Designing a minibinder against the flavin prenyltransferase UbiX

How does a small protein grip a surface that is part oily and part charged? This site on UbiX mixes leucine, methionine and valine side chains with arginine, lysine and glutamate, spread over helices, strand and loops. A binder must cover the nonpolar parts without leaving polar groups stranded away from water. All the structures and binding verdicts here come from prediction, and none has been measured.

The target sequence is: MRLIVGISGGSCAIYGIGLLKVLKELNIETHLVVTTMGEYVVEHECGFNLEELKKLATYYHDNKNLAAPIASGSFKTDGMVVVPCSMKTLSSIANGYSDNLLTRAADVCIKEGRRVILVPRETPLSAIHLENMLKLVRCGVKVMPASPGFYNQPQTINDLVAFMVGRILDQLDIEHSLYTRWGE

The 66-residue starting binder is: MTKEELIELVKKSKSAREVYAAARAEGLSKENAAIMAFLRLAYENAGNVNFALTEDHVLQIIELLQ

Folding the sequences together gives this model.
């Protein structure tokens, strides 16, 4: 199995790190792309620099490198996850504005009918944001809102990360045991 | 998430139905109002149900609340 993982400048960067760790444990091939703002947010929120992130992925691609294999439909993948997904990145994907590798790779996955999951943090939303989400779901993209950051204070952070990552894996039809399912 | 699960969550969530109605009163489309209601449900139920917005969810909410 081969997955693209995009990290953009949205809050809740720990979900991106958590996903990479779990996919590595599952021995799944990952292609990591990180935006400049995604690098900043990961380091600011989680204390992870880019070199530490690269170690969690099978391959890393510079977001400026439009010659990377994931920029081409001929390089077969099983889907893409953008976690966290900034509203800027979401808008670019929704409107086919593929000026960097992350948004180009998402555009390729949409055109090839591959799974695309975007994990934006819930914020006050404008009508423009909602229309972009509507465009995306009409293209078969799934929009999975991130949990609120303050929700995790009374509980372990690892439990919330495991839950979000497990939901992402469910949308990819990847078997896991990160949590007990409801009614089990 | 099944259609039946979504229907039950919408019926149980006064706040999601109020979000839909308020968005409609402000002139948002049925589709945009349905997205807002779905995201409100996802916020309320983050620990219980897998919430990945799809077009079918938008259409089901419109059918239920229209």
């Amino acid at each position: 199995m081969r997955l693209i993982v995009g990290i953009s400048g949205g809050s809740c960067a720990i979900y991106g790190i958590g996903l990479l760790k779990v996919l590595k444990e599952l021995n799944i091939e990952t292609h990591l792309v990180v935006t400049t703002m995604g690098e900043y947010v990961v380091e600011h929120e989680c204390g992870f620099n880019l070199e530490e992130l690269k170690k969690l992925a099978t391959y890393y691609h510079d977001n400026k490198n439009l010659a990377a294999p994931i920029a081409s439909g001929s390089f077969k993948t099983d889907g893409m996850v953008v976690v966290p997904c900034s509203m800027k990145t979401l808008s670019s994907i929704a409107n086919g504005y593929s000026d960097n590798l992350l948004t180009r790779a998402a555009d390729v996955c949409i055109k090839e009918g591959r799974r695309v999951i975007l994990v934006p943090r819930e914020t006050p939303l404008s009508a423009i944001h909602l229309e972009n989400m509507l465009k995306l779901v009409r293209c078969g993209v799934k929009v999975m809102p991130a949990s609120p950051g303050f929700y995790n204070q009374p509980q372990t952070i690892n439990d919330l990360v495991a839950f979000m990552v497990g939901r992402i894996l469910d949308q990819l039809d990847i078997e896991h045991s990160l949590y007990t399912r409801w009614g089990e | 998430m099944t259609k039946e699960e979504l229907i039950e969550l919408v019926k149980k969530s006064k706040s999601a139905r109020e979000v839909y109605a308020a968005a409609r009163a402000e002139g948002l489309s049925k589709e945009n109002a349905a997205i807002m209601a779905f995201l409100r449900l996802a916020y309320e139920n983050a620990g219980n149900v897998n919430f990945a917005l799809t077009e079918d969810h938008v259409l089901q909410i419109i059918e239920l609340l229209q």

In the starting model, the binder's third helix lies against target Leu130, Met133, Leu134 and Pro145. The following loop runs alongside target residues 142 to 144 and reaches Arg167 and Gln171. Every substitution is in the binder, and each mutant is compared with the parent sequence, meaning the best design up to that point.

1. Problem: What do L28G and G47A do together? Solution: The mutant is far less likely to bind, by the model, and has no reliable placement on the target. Both loop positions made only glancing contacts, Leu28 with target Leu130 and Gly47 with target Phe163 and Arg167. Those explain little, though removing or adding a glycine may change the shapes a loop can adopt.

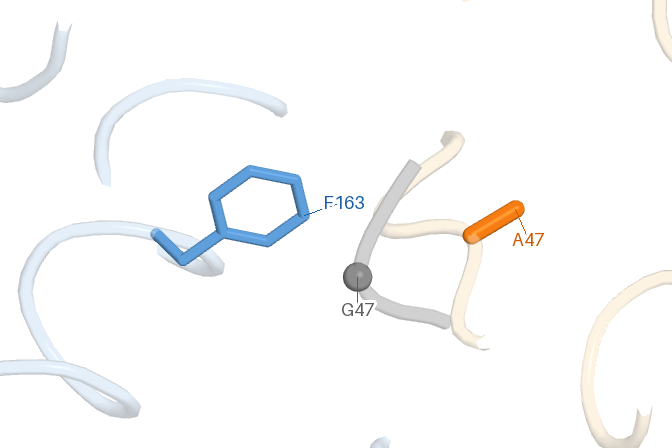
G47A near target Phe163, overlaid on the parent's pose, with the old side chain gray, the new one orange and target residues blue. Here and below, any dashes link polar atoms that lie close in one sampled model; the discussion ignores those that don't recur across predictions.

2. Problem: How does the binder respond to N48M and F51V? Solution: It is predicted to bind much worse, and no dependable complex emerges. Asn48 only brushed target Arg167, and Phe51 lay lightly against target Val143, Met144 and Pro145. Losing the aromatic ring might leave the loop unsupported, but the two substitutions cannot be separated.

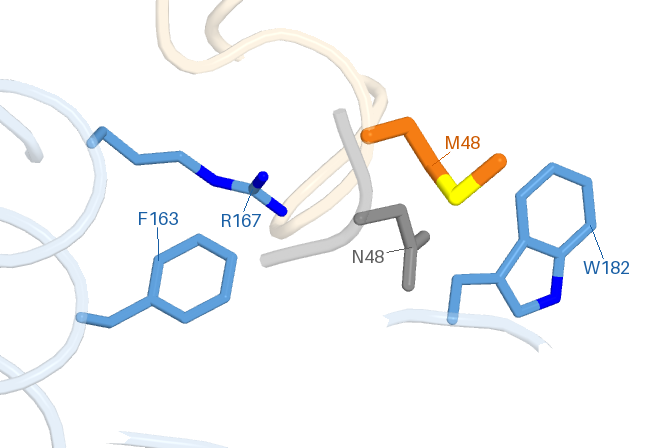
N48M overlaid on the parent's pose, with target Phe163, Arg167 and Trp182.

3. Problem: What follows from Y43E and A46G? Solution: The modelled interface improves greatly, and this mutant becomes the parent sequence. Tyr43 had no consistent target contact, whereas Glu43 grazes target Ser147 and Gly149. Position 46 shifts its light contact from target Ser147 and Phe163 to Gly149 and Arg167. Such faint contacts hardly account for the gain; perhaps shedding bulk lets the loop settle better.

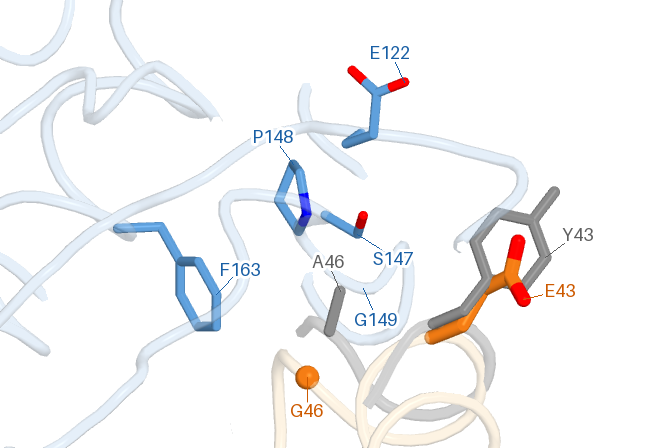
Y43E and A46G with target Glu122, Ser147, Pro148, Gly149 and Phe163.

4. Problem: What is the effect of N32I, I35K, L39E and L53M? Solution: The combination is computed to be highly unfavorable, leaving the binding position uncertain. Asn32 touched target Leu130, Ile35 covered target Leu130, Met133 and Leu134, and Leu39 rested on target Pro145. Leu53 sat against target Val137 and Val143. Putting charges at 35 and 39 is a plausible cause, since these nonpolar partners cannot repay the cost of removing water from them.

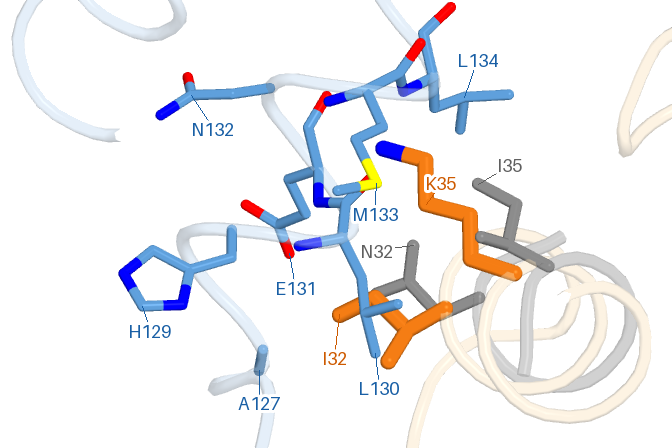
N32I and I35K overlaid on the parent's pose, with target residues including Leu130, Met133 and Leu134.

5. Problem: How does the loop take V49D and N50S? Solution: This mutant underperforms badly in silico, with no trustworthy pose. Val49 skimmed target Arg167, while Asn50 hydrogen-bonded to that residue's backbone and to target Gln171. The shorter serine may not reach those partners, and a nearby arginine evidently does not guarantee a gain from adding aspartate.

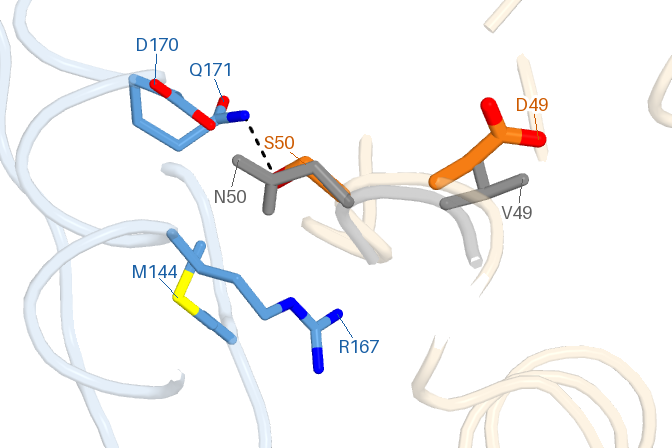
V49D and N50S with target Met144, Arg167, Asp170 and Gln171.

6. Problem: What happens with M36A, E43W, G46N and A52F? Solution: The modelled interface deteriorates sharply, and the binder's position is unresolved. Met36 had leaned on target Leu130, and Ala52 nestled among target Lys142, Met144 and Gln171. Alanine probably gives up the first contact, and phenylalanine may crowd the second site. Bulk also returns to the lightly contacting positions 43 and 46.

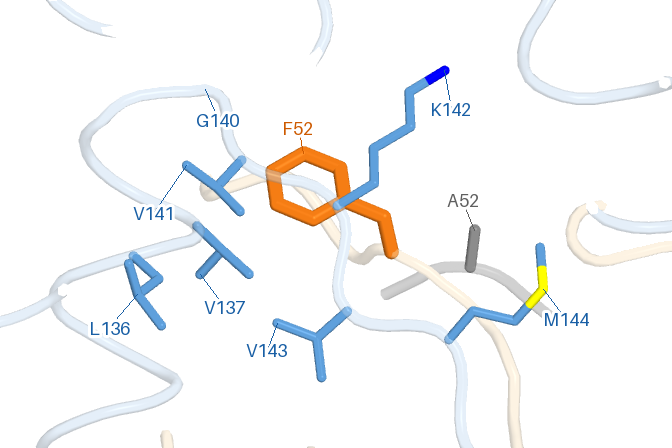
A52F overlaid on the parent's pose, with target residues including Lys142, Val143 and Met144.

7. Problem: What about N50D with L64E? Solution: By the model, binding becomes far less likely, and no clear pose is found. Leu64, in the fourth helix, had no regular target contact, so any effect there is probably indirect. Aspartate keeps the shape of Asn50 but lacks its amide hydrogen-bond donor, which may matter beside target Arg167 and Gln171 in this parent.

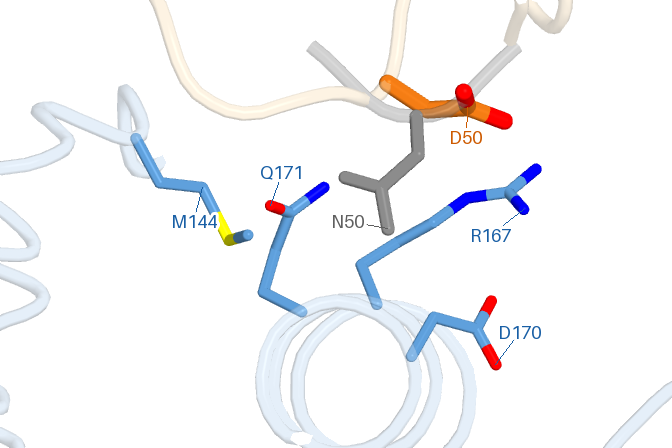
N50D overlaid on the parent's pose, with target Met144, Arg167, Asp170 and Gln171.

8. Problem: What if N50D is paired with V49G? Solution: Predicted binding is again much worse, without a settled complex. Val49's light contact with target Arg167 and Asn50's hydrogen bonds are both at stake, and glycine loosens the backbone. The shared N50D is a suspect in this parent, although it has not been tested alone.

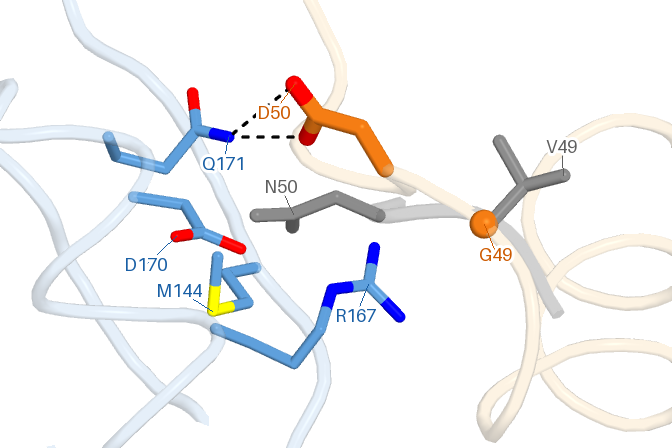
V49G and N50D with target Met144, Arg167, Asp170 and Gln171.

9. Problem: Where do I35T, L39E, G46A and E55D lead? Solution: They are computed to be very unfavorable, and the model cannot place the binder reliably. Thr35 and Glu39 bring polar groups to positions that faced the target's Leu130 patch and Pro145. Asp55 shortens a side chain that lay along target Val137 and Arg138, and Ala46 reverses part of an earlier change. Lost nonpolar contact is a reasonable explanation, though not an isolated one.

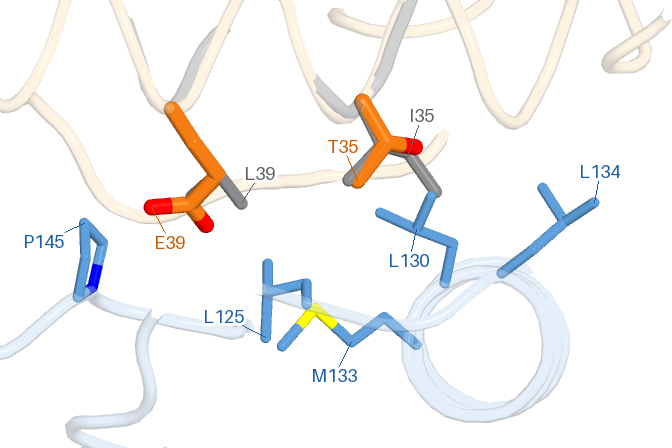
I35T and L39E overlaid on the parent's pose, with target Leu125, Leu130, Met133, Leu134 and Pro145.

10. Problem: How do E31D, N50Y, A52L and L53K fare? Solution: In silico they underperform by a wide margin, giving no credible pose. In the parent, Glu31 touches target Leu134 and forms a salt bridge with Arg138, which aspartate may be too short to keep. Tyr50 and Leu52 enlarge residues beside target Gln171, and Lys53 brings charge to a position facing target Val137 and Val143.

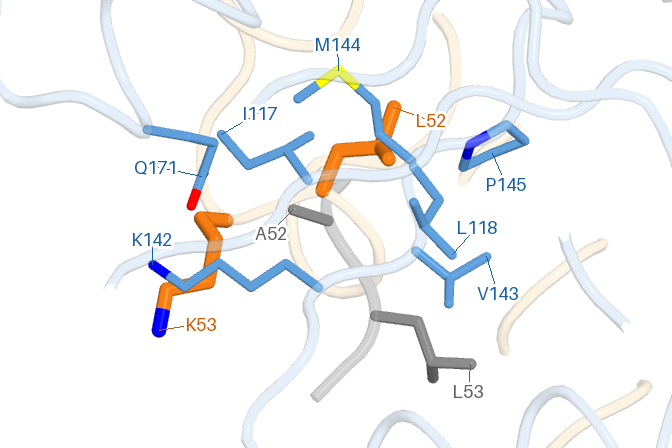
A52L and L53K overlaid on the parent's pose, with target residues including Lys142, Val143, Met144 and Gln171.

11. Problem: What comes of the conservative pair E31Q and F51Y? Solution: The mutant is predicted to bind far worse, and its placement is unreliable. Glutamine keeps Glu31's length but lacks the charge for a salt bridge with target Arg138. Tyrosine adds a hydroxyl where Phe51 brushed target Val143, Met144 and Pro145. Either small change could be responsible.

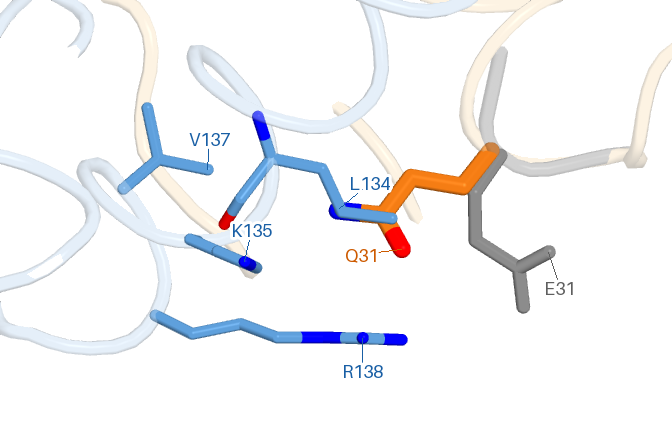
E31Q overlaid on the parent's pose, with target Leu134, Lys135, Val137 and Arg138.

12. Problem: What do N48A, F51M, L53D and E55L produce? Solution: A marked deterioration of the modelled interface, with no pose to trust. Asn48 rests against target Tyr151 in this parent, Phe51 lies near target Pro145, and Glu55 meets target Val137 and Arg138. Leu53 makes a backbone hydrogen bond with target Val143. Aspartate could still make that bond, but its charged side chain probably suits the neighboring valines poorly.

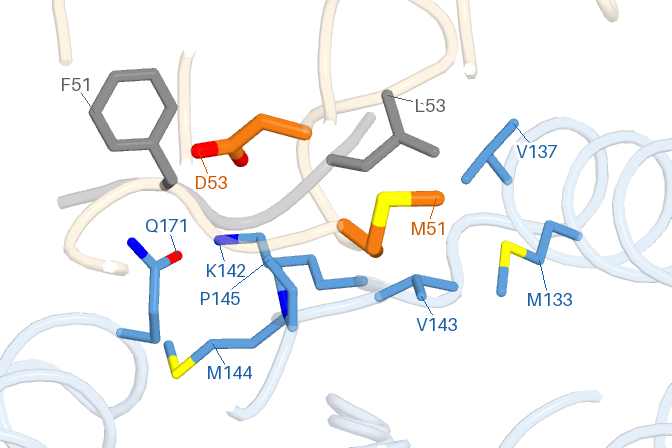
F51M and L53D overlaid on the parent's pose, with target residues including Val137, Val143, Met144 and Pro145.

13. Problem: How does the model judge L28I, I35E, G47N and T54V? Solution: It finds binding much less likely and offers no firm arrangement. Glu35 puts a charge where isoleucine covered target Leu130, Met133 and Leu134. Asn47 may disturb the backbone hydrogen bond that Gly47 makes to target Arg167 in this parent. The milder swaps affect Leu28, near target Leu130, and Thr54, against target Lys142.

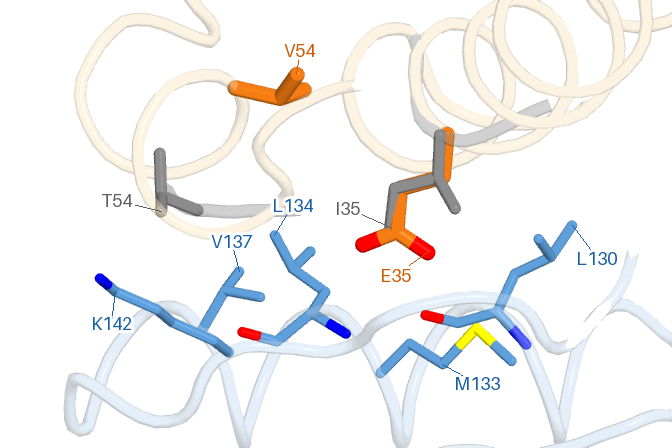
I35E and T54V overlaid on the parent's pose, with target Leu130, Met133, Leu134, Val137 and Lys142.

14. Problem: What changes with N32L and H57V? Solution: The mutant outperforms its parent in silico and replaces it. Asn32 touched target Leu130, while Leu32 also reaches Glu131 and Leu134, and binder Phe38 gains contact with target Pro145. Position 57 has no lasting target contact before or after. Wider coverage of the nonpolar patch is the likeliest reason, though Val57 could help indirectly. The similar N32I in mutant 4 may have been masked by its companions.

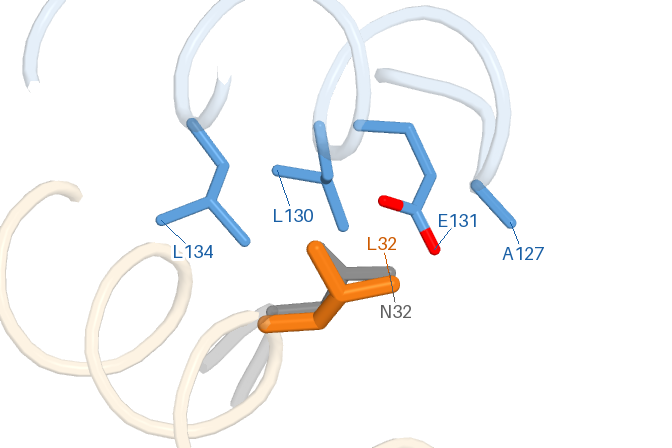
N32L with target Ala127, Leu130, Glu131 and Leu134.

15. Problem: What results from K11R, V49G, N50D and A52V? Solution: This mutant is predicted to bind better and becomes the parent sequence. Asn50, which by now hydrogen-bonded to target Asp170, gives way to an aspartate that forms a salt bridge with target Arg167. Val52 contacts target Met144 as well as the Lys142 and Gln171 that alanine touched. Gly49 skims target Met144, Met164 and Arg167, while position 11 stays off the interface. Binder Asn48 and Thr54 lose their contacts with target Tyr151 and Lys142. V49G and N50D fared badly in mutant 8, so their effect seems to depend on context, perhaps on Val52 or the changed parent.

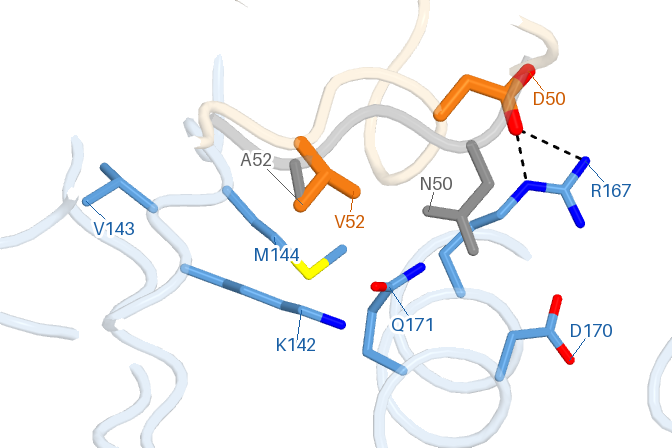
N50D and A52V with target Lys142, Val143, Met144, Arg167, Asp170 and Gln171.

16. Problem: What is the outcome of I35V, D50N, L53T and V58E? Solution: The set is computed to be strongly unfavorable, and the pose becomes uncertain. Asn50 cannot keep the salt bridge with target Arg167, and Val35 offers less surface to the target's Leu130 patch. Thr53 and Glu58 replace nonpolar residues that respectively pressed on and grazed target Val137. Any of these could contribute.

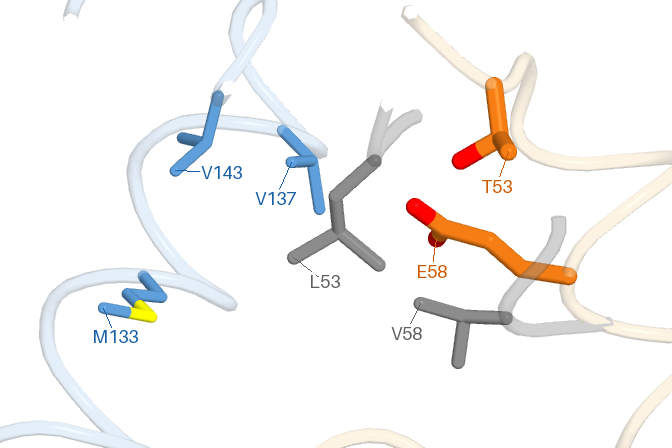
L53T and V58E overlaid on the parent's pose, with target Met133, Val137 and Val143.

17. Problem: What do A42W, E43L, G46K and L53T bring? Solution: The modelled interface deteriorates severely, with no convincing placement. Ala42 only grazed target Pro145, Gly46 lay near target Gly149 and Tyr151, and Glu43 had no persistent contact in this parent. Tryptophan and lysine may be too large here, while threonine probably covers target Val137 and Val143 less well than Leu53.

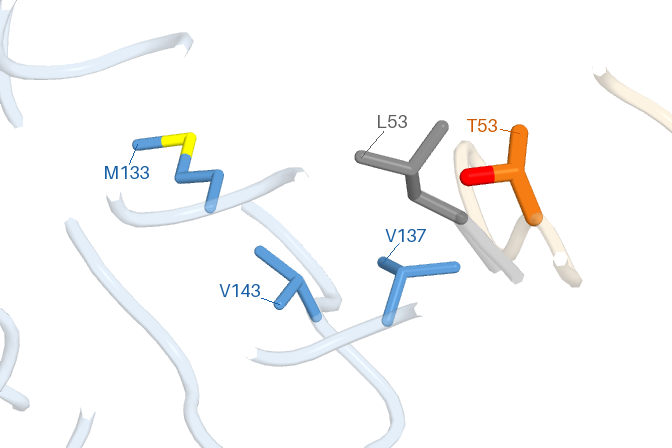
L53T with target Met133, Val137 and Val143.

The best design overall is mutant 15, which carries K11R, N32L, Y43E, A46G, V49G, N50D, A52V and H57V. It is predicted to bind far better than the starting binder, and its interface is modelled with confidence.

Its sequence is: MTKEELIELVRKSKSAREVYAAARAEGLSKELAAIMAFLRLAEENGGNGDFVLTEDVVLQIIELLQ

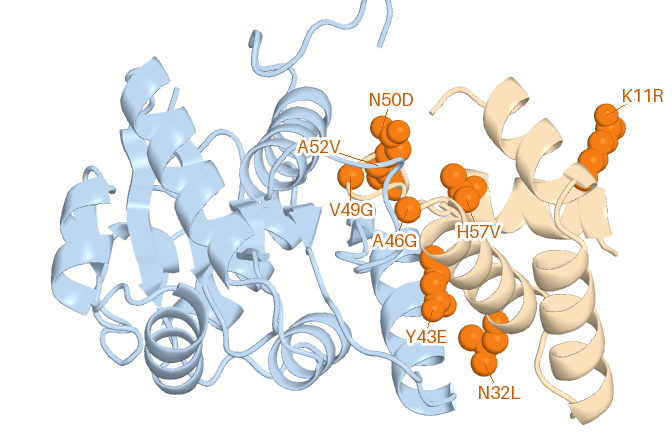
The whole final complex, with the target pale blue, the binder pale orange and side chains that differ from the start as orange spheres.

What, then, does this target want? Substitutions always came in groups, so the lessons for single positions are inferences. The predictions favor a nonpolar helix face, with binder Leu32, Ile35 and Met36 over the target patch of Leu130, Met133 and Leu134, and Phe38 and Leu39 against target Pro145. In the loop, they favor Leu53 against target Val137 and Val143, with its backbone hydrogen-bonded to Val143, and a modest nonpolar residue such as Val52 beside target Met144.

Around these contacts, the models favor acidic side chains: binder Glu31 paired with target Arg138, Glu55 lying along Val137 and Arg138, and Asp50 paired with Arg167, the last only in the final sequence context. They also favor keeping Gly46, Gly47 and Phe51. The changes to avoid, by these predictions, are polar or charged residues at binder positions 35, 39 and 53, and bulky ones at 42, 46 and 52.